The target is a peptide-methionine (S)-S-oxide reductase from Selenomonadaceae: MHKRICLSGADMYELEEVFKEWRGIISVRTGYINAAPNAAHDDVATGTAGGRMGVEICYDPKKIDISQLLDLHFAVVTPYSIDGQGYVRGSMYRAGIFYESAEDEPQIALYLTFLAGKGRCPATGEHLTLNDPNSSAAARRVLHATMERLTSFQPAADEHQGYLSRHPETETYIDLARLRALVKL

The starting binder is a 90-residue miniprotein: MEELLEKLEEAKKIQNEEEGYEYYEINGAEFLIEASDDSVAVFIGYKKYVFRRLYYVDEEYTKEEQKKQAREDGKELAKELIKIAEKENK

The site includes a helical stretch of the target bearing P106, L110, Y111 and F114, a second bearing S67 and D71, and the loops around K62, P133 and K184. Every structure and every effect on binding described here is a computational prediction, not a measurement. Each mutant is compared with its parent, the best design so far.

The first mutant, Y55S, likely binds less well than the starting design. It replaces an aromatic ring on the binder's fourth strand with a small polar group. Neither design docks reliably, so no contact can explain the difference, and the parent is kept.

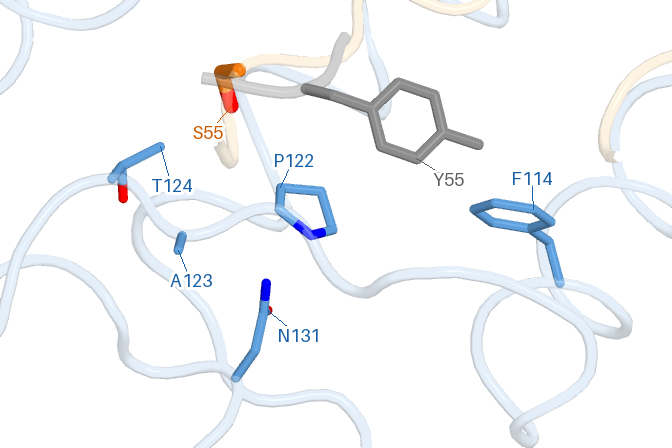
Y55S near target F114 and N131, with the old side chain in gray, the new one in orange and target residues in blue. Dashes in these pictures mark polar contacts in a single prediction; only those that persist from model to model count as bonds in the text.

E2L with F51H is predicted to make a poorer binder. The first mutation removes a charge from helix 1, and the second puts a more polar ring on strand 4. With the binding mode still uncertain, neither can be blamed, and both are dropped.

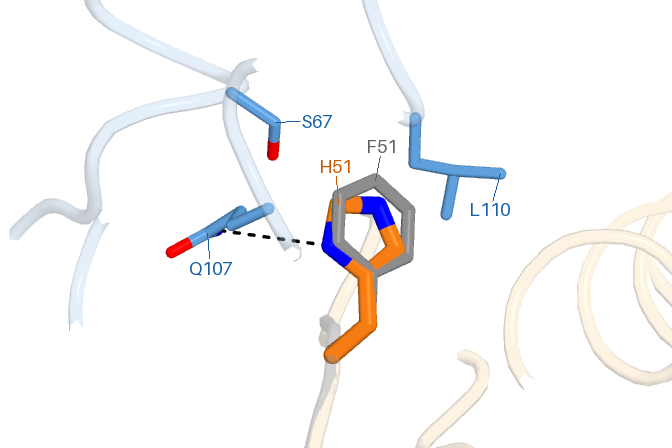
F51H near target S67, Q107 and L110, with the old binder overlaid on the new pose.

The computed effect of M1F is roughly neutral. An aromatic ring at the binder's N-terminus leaves the docking unresolved, and M1 stays.

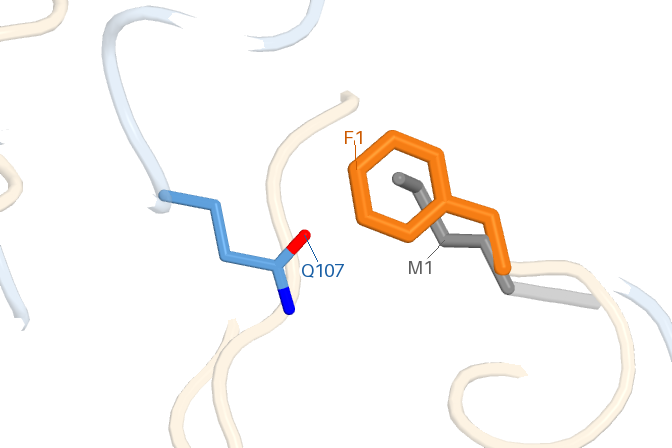
M1F near target Q107, with the old binder overlaid on the new pose.

Modeling suggests that F51D with L77F costs affinity. Strand 4 trades a ring for a charge, while helix 2 gains bulk. Both mutants that make position 51 more polar fare worse, but each has a second mutation and neither docks reliably. The pair is discarded.

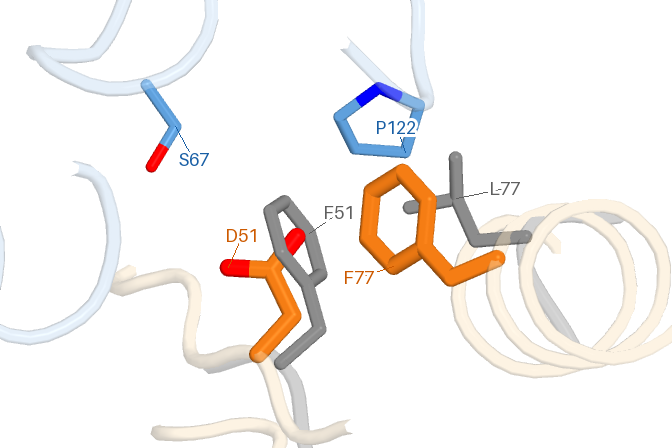
F51D and L77F with target S67 and P122, the old binder overlaid on the new pose.

M1K, R52L and E88M together leave predicted binding about as strong as before. They alter charges at the N-terminus, on strand 4 and on helix 2, but yield no dependable contacts to interpret. None is retained.

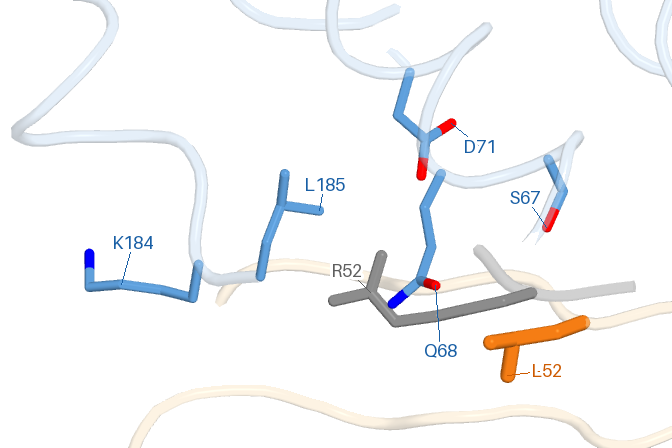
R52L near target S67, Q68, D71 and K184.

Against the parent, V50T likely loses. It exchanges a methyl group on strand 4 for a hydroxyl with little change in shape. The docking remains too uncertain to say why this matters, and valine stays.

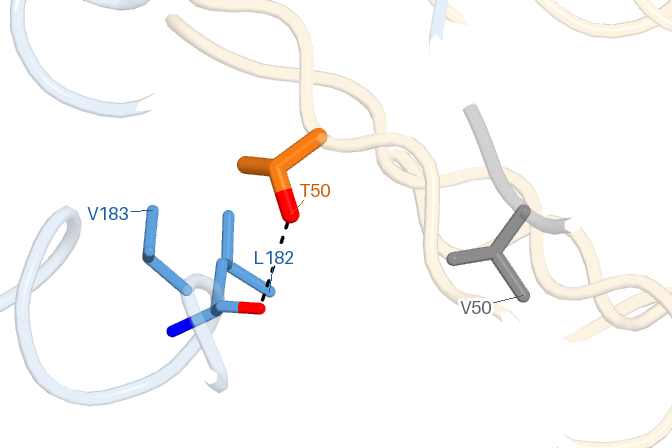
V50T near target L182 and V183, with the old binder overlaid on the new pose.

A85V is predicted to make a better binder, and it becomes the parent. The complex now has a credible arrangement, in which V85 on helix 2 grazes target P106. A larger nonpolar side chain plausibly suits the proline ring, although so light a contact hardly explains the whole change.

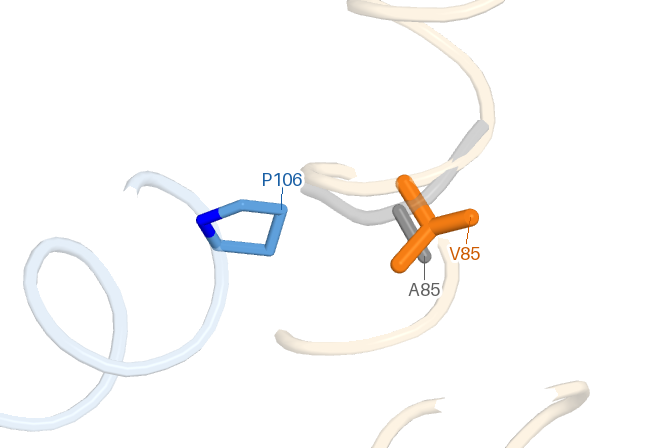
A85V beside target P106.

The computed effect of R53I is favorable, and it is carried forward. On strand 4, the arginine forms a salt bridge with target D71, hydrogen bonds to target Y111 and lies against target F114. Isoleucine keeps only the F114 contact, while binder E80 comes to rest on target L110. A compact hydrophobic side chain may suit this aromatic surface better than a long charged one, since polar contacts must repay the cost of shedding water.

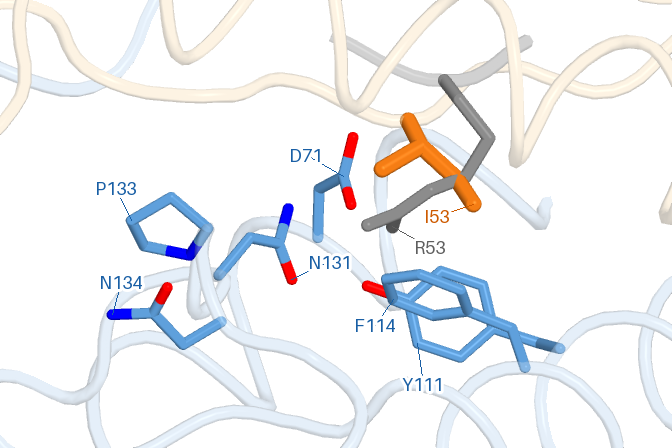
R53I among target D71, Y111 and F114.

Modeling suggests that S39T with I84L gains affinity, and both pass to the next parent. On strand 3, threonine packs against target K184, which serine only brushes. On helix 2, L84 covers the same target residues as isoleucine: P106, A109 and L110. Elsewhere, binder Y49 engages target E103 and Q107, and binder Y55 reaches target P133, while contacts with target Q68, T113 and L182 lapse. The binder seems to settle differently, and neither mutation can be credited alone.

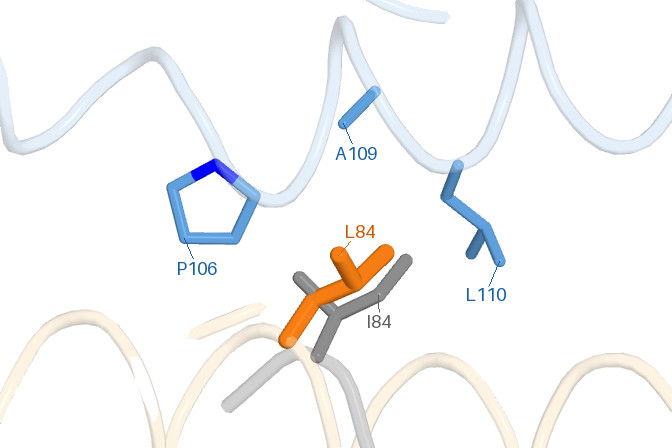
I84L against target P106, A109 and L110.

Y56L, Y61F and L81I together leave the binder weaker in the model. On strand 4, L56 still touches target L130 and trades target V183 for L182, but it loses the tyrosine's hydrogen bond to the target K184 backbone. In the following loop, F61 merely packs against target D132, to which Y61 hydrogen bonds. On helix 2, I81 adds target P106 to its L110 contact. Losing the tyrosine hydroxyls may outweigh that extra packing, and the parent stands.

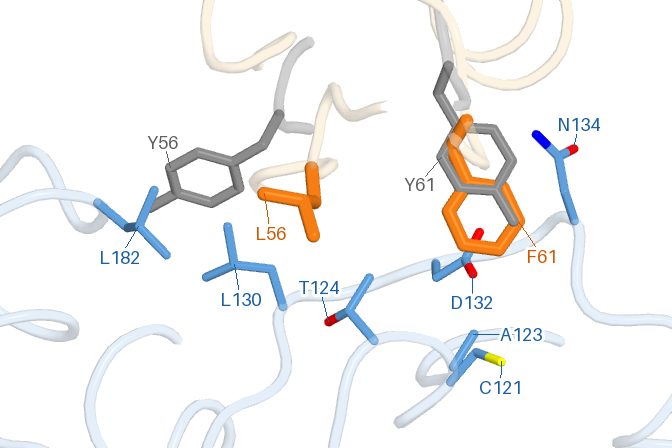
Y56L and Y61F near target L130, D132, N134 and L182.

The mutant V50K, R52Y, V85Y likely loses by a wide margin. K50 keeps a backbone hydrogen bond to target Q107 and adds contact with target D65. Y52, also on strand 4, preserves hydrogen bonds to target S67 and K184 but gives up the arginine's salt bridge with target D71. Y85 makes no lasting contact where valine rests on target P106, and helix 1 loses contacts with target K62 and D65. The missing charge pair and an oversized ring at 85 are both plausible causes. All three mutations are dropped.

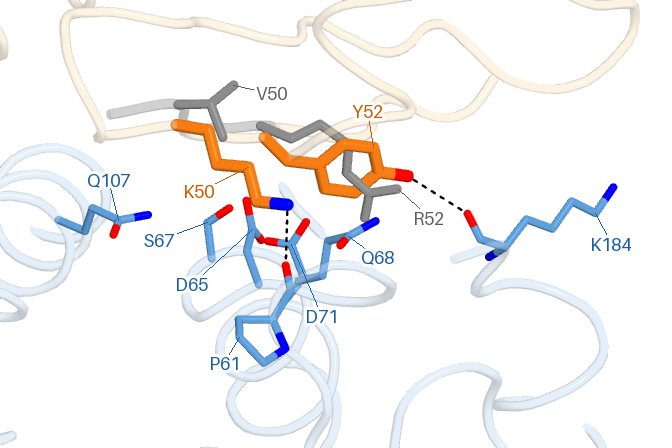
R52Y and V50K near target D65, S67, D71 and Q107.

L4M, V50R and L81F are predicted to make a better binder, and this mutant becomes the parent. M4 on helix 1 packs against target D65 as leucine does, while R50 only skims target D65 and Q107. F81 extends the leucine's contact with target L110 to P106 and Q107. Binder I53 also reaches target Y111, although binder Y49 lets go of target E103 and Q107. Broader coverage of the target helix by the phenyl ring is a reasonable explanation, but no mutant isolates it.

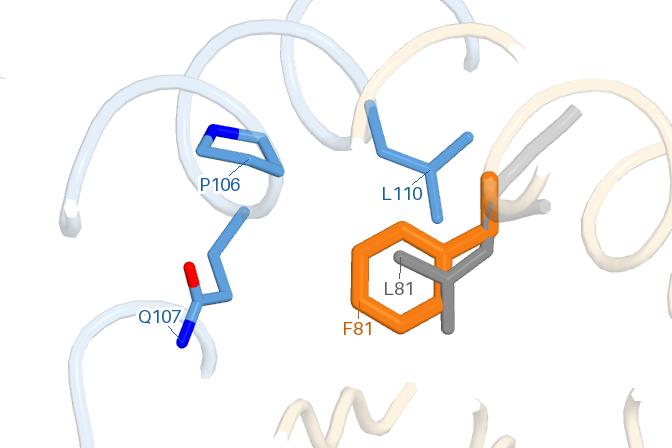
L81F against target P106, Q107 and L110.

The computed effect of E3L is about neutral, so the parent is kept. The glutamate on helix 1 forms a salt bridge with target R23, whereas leucine just grazes target K62. Binder Q66 also slips off target P133. The salt bridge apparently contributes little, perhaps because water competes for both charges.

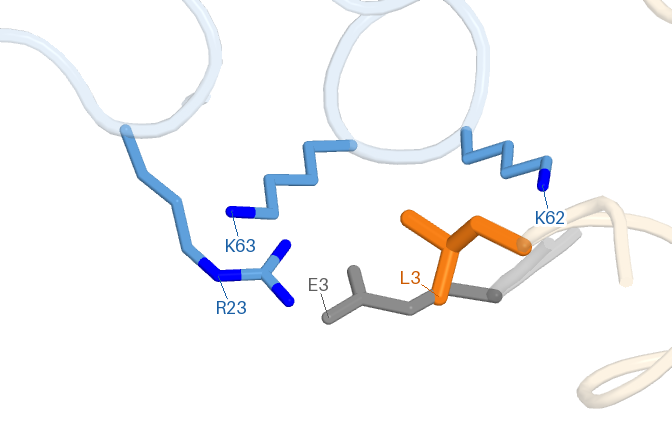
E3L near target R23, K62 and K63.

Modeling suggests a large loss of affinity with E2T, R52Q and V85T. T2 keeps its backbone pairing with target K62 and adds K63. Q52 hydrogen bonds to target Q68 and D71 but cannot form a salt bridge. T85 still meets target P106, now with a partly polar side chain. Binder M1 loses its hydrogen bond to target P61, and binder L54 and Y56 lose interactions with target K184. Again a steep decline accompanies changes at both 52 and 85, so their effects cannot be separated. The mutant is discarded.

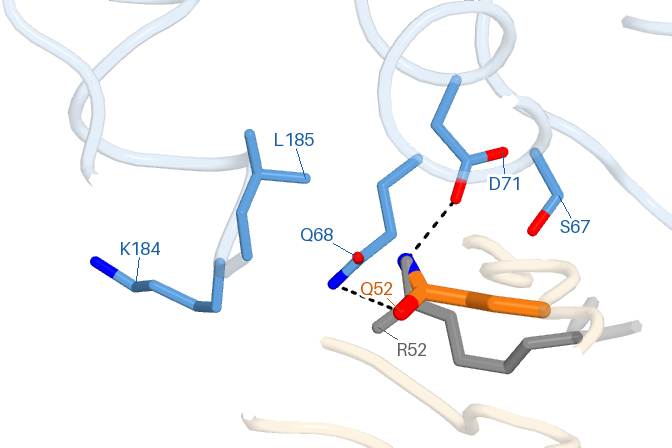
R52Q near target S67, Q68 and D71.

T39Q, I53Y and D73E together leave the binder much weaker in the model, and none is kept. Q39 packs against target K184, but binder L54 and Y56 again lose interactions with that residue. Y53 retains target F114 and loses Y111. On helix 2, E73 only brushes target F114 and K118, whereas the shorter aspartate forms a salt bridge with K118. Each side chain has grown, which suggests that fit matters here as much as chemical type.

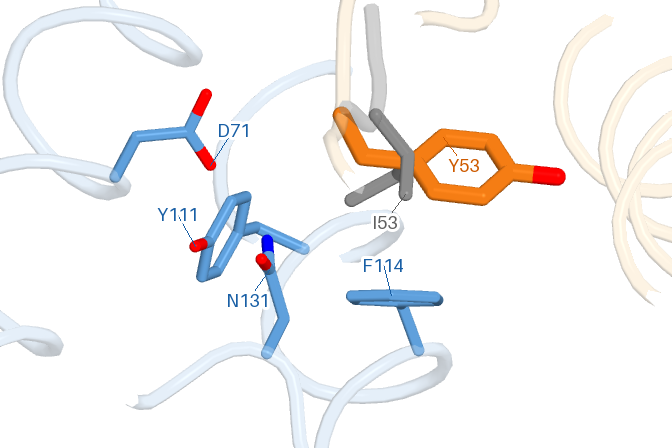
I53Y near target D71, Y111 and F114.

The best design is therefore the mutant that introduces L4M, V50R and L81F, which also inherits A85V, R53I, S39T and I84L. It is predicted to bind far better than the starting design, with a well-defined interface.

Its sequence is: MEEMLEKLEEAKKIQNEEEGYEYYEINGAEFLIEASDDTVAVFIGYKKYRFRILYYVDEEYTKEEQKKQAREDGKELAKEFIKLVEKENK

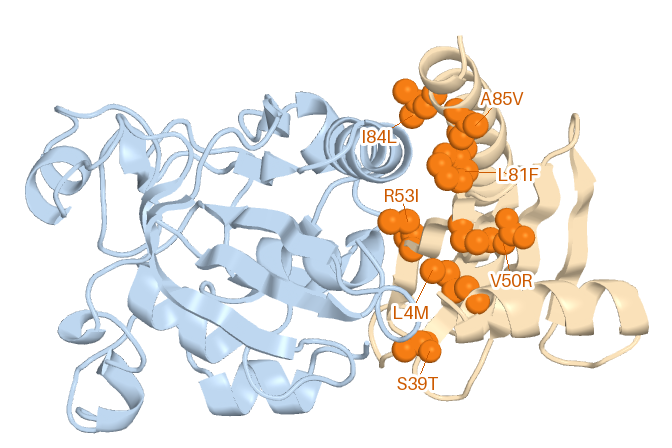
The final complex, with the target in pale blue, the binder in pale orange and the mutated side chains as orange spheres.

The predictions favor a hydrophobic face against target P106, L110, Y111 and F114. The binder supplies it with F51 and a compact I53 on strand 4, and with L77, F81, L84 and a small nonpolar V85 on helix 2. Around this core they favor binder R52 paired with target D71, binder D73 paired with target K118, and binder Y56 hydrogen bonded to the target K184 backbone. The charge at binder position 3 appears dispensable.

On the evidence of combined mutants, the changes to avoid are bulky or polar residues at binder position 85, tyrosine at 53, a longer acid at 73, and removal of the tyrosines at 56 and 61. The predictions also favor keeping R52, whose replacement is tolerated only in a mutant that never docks reliably.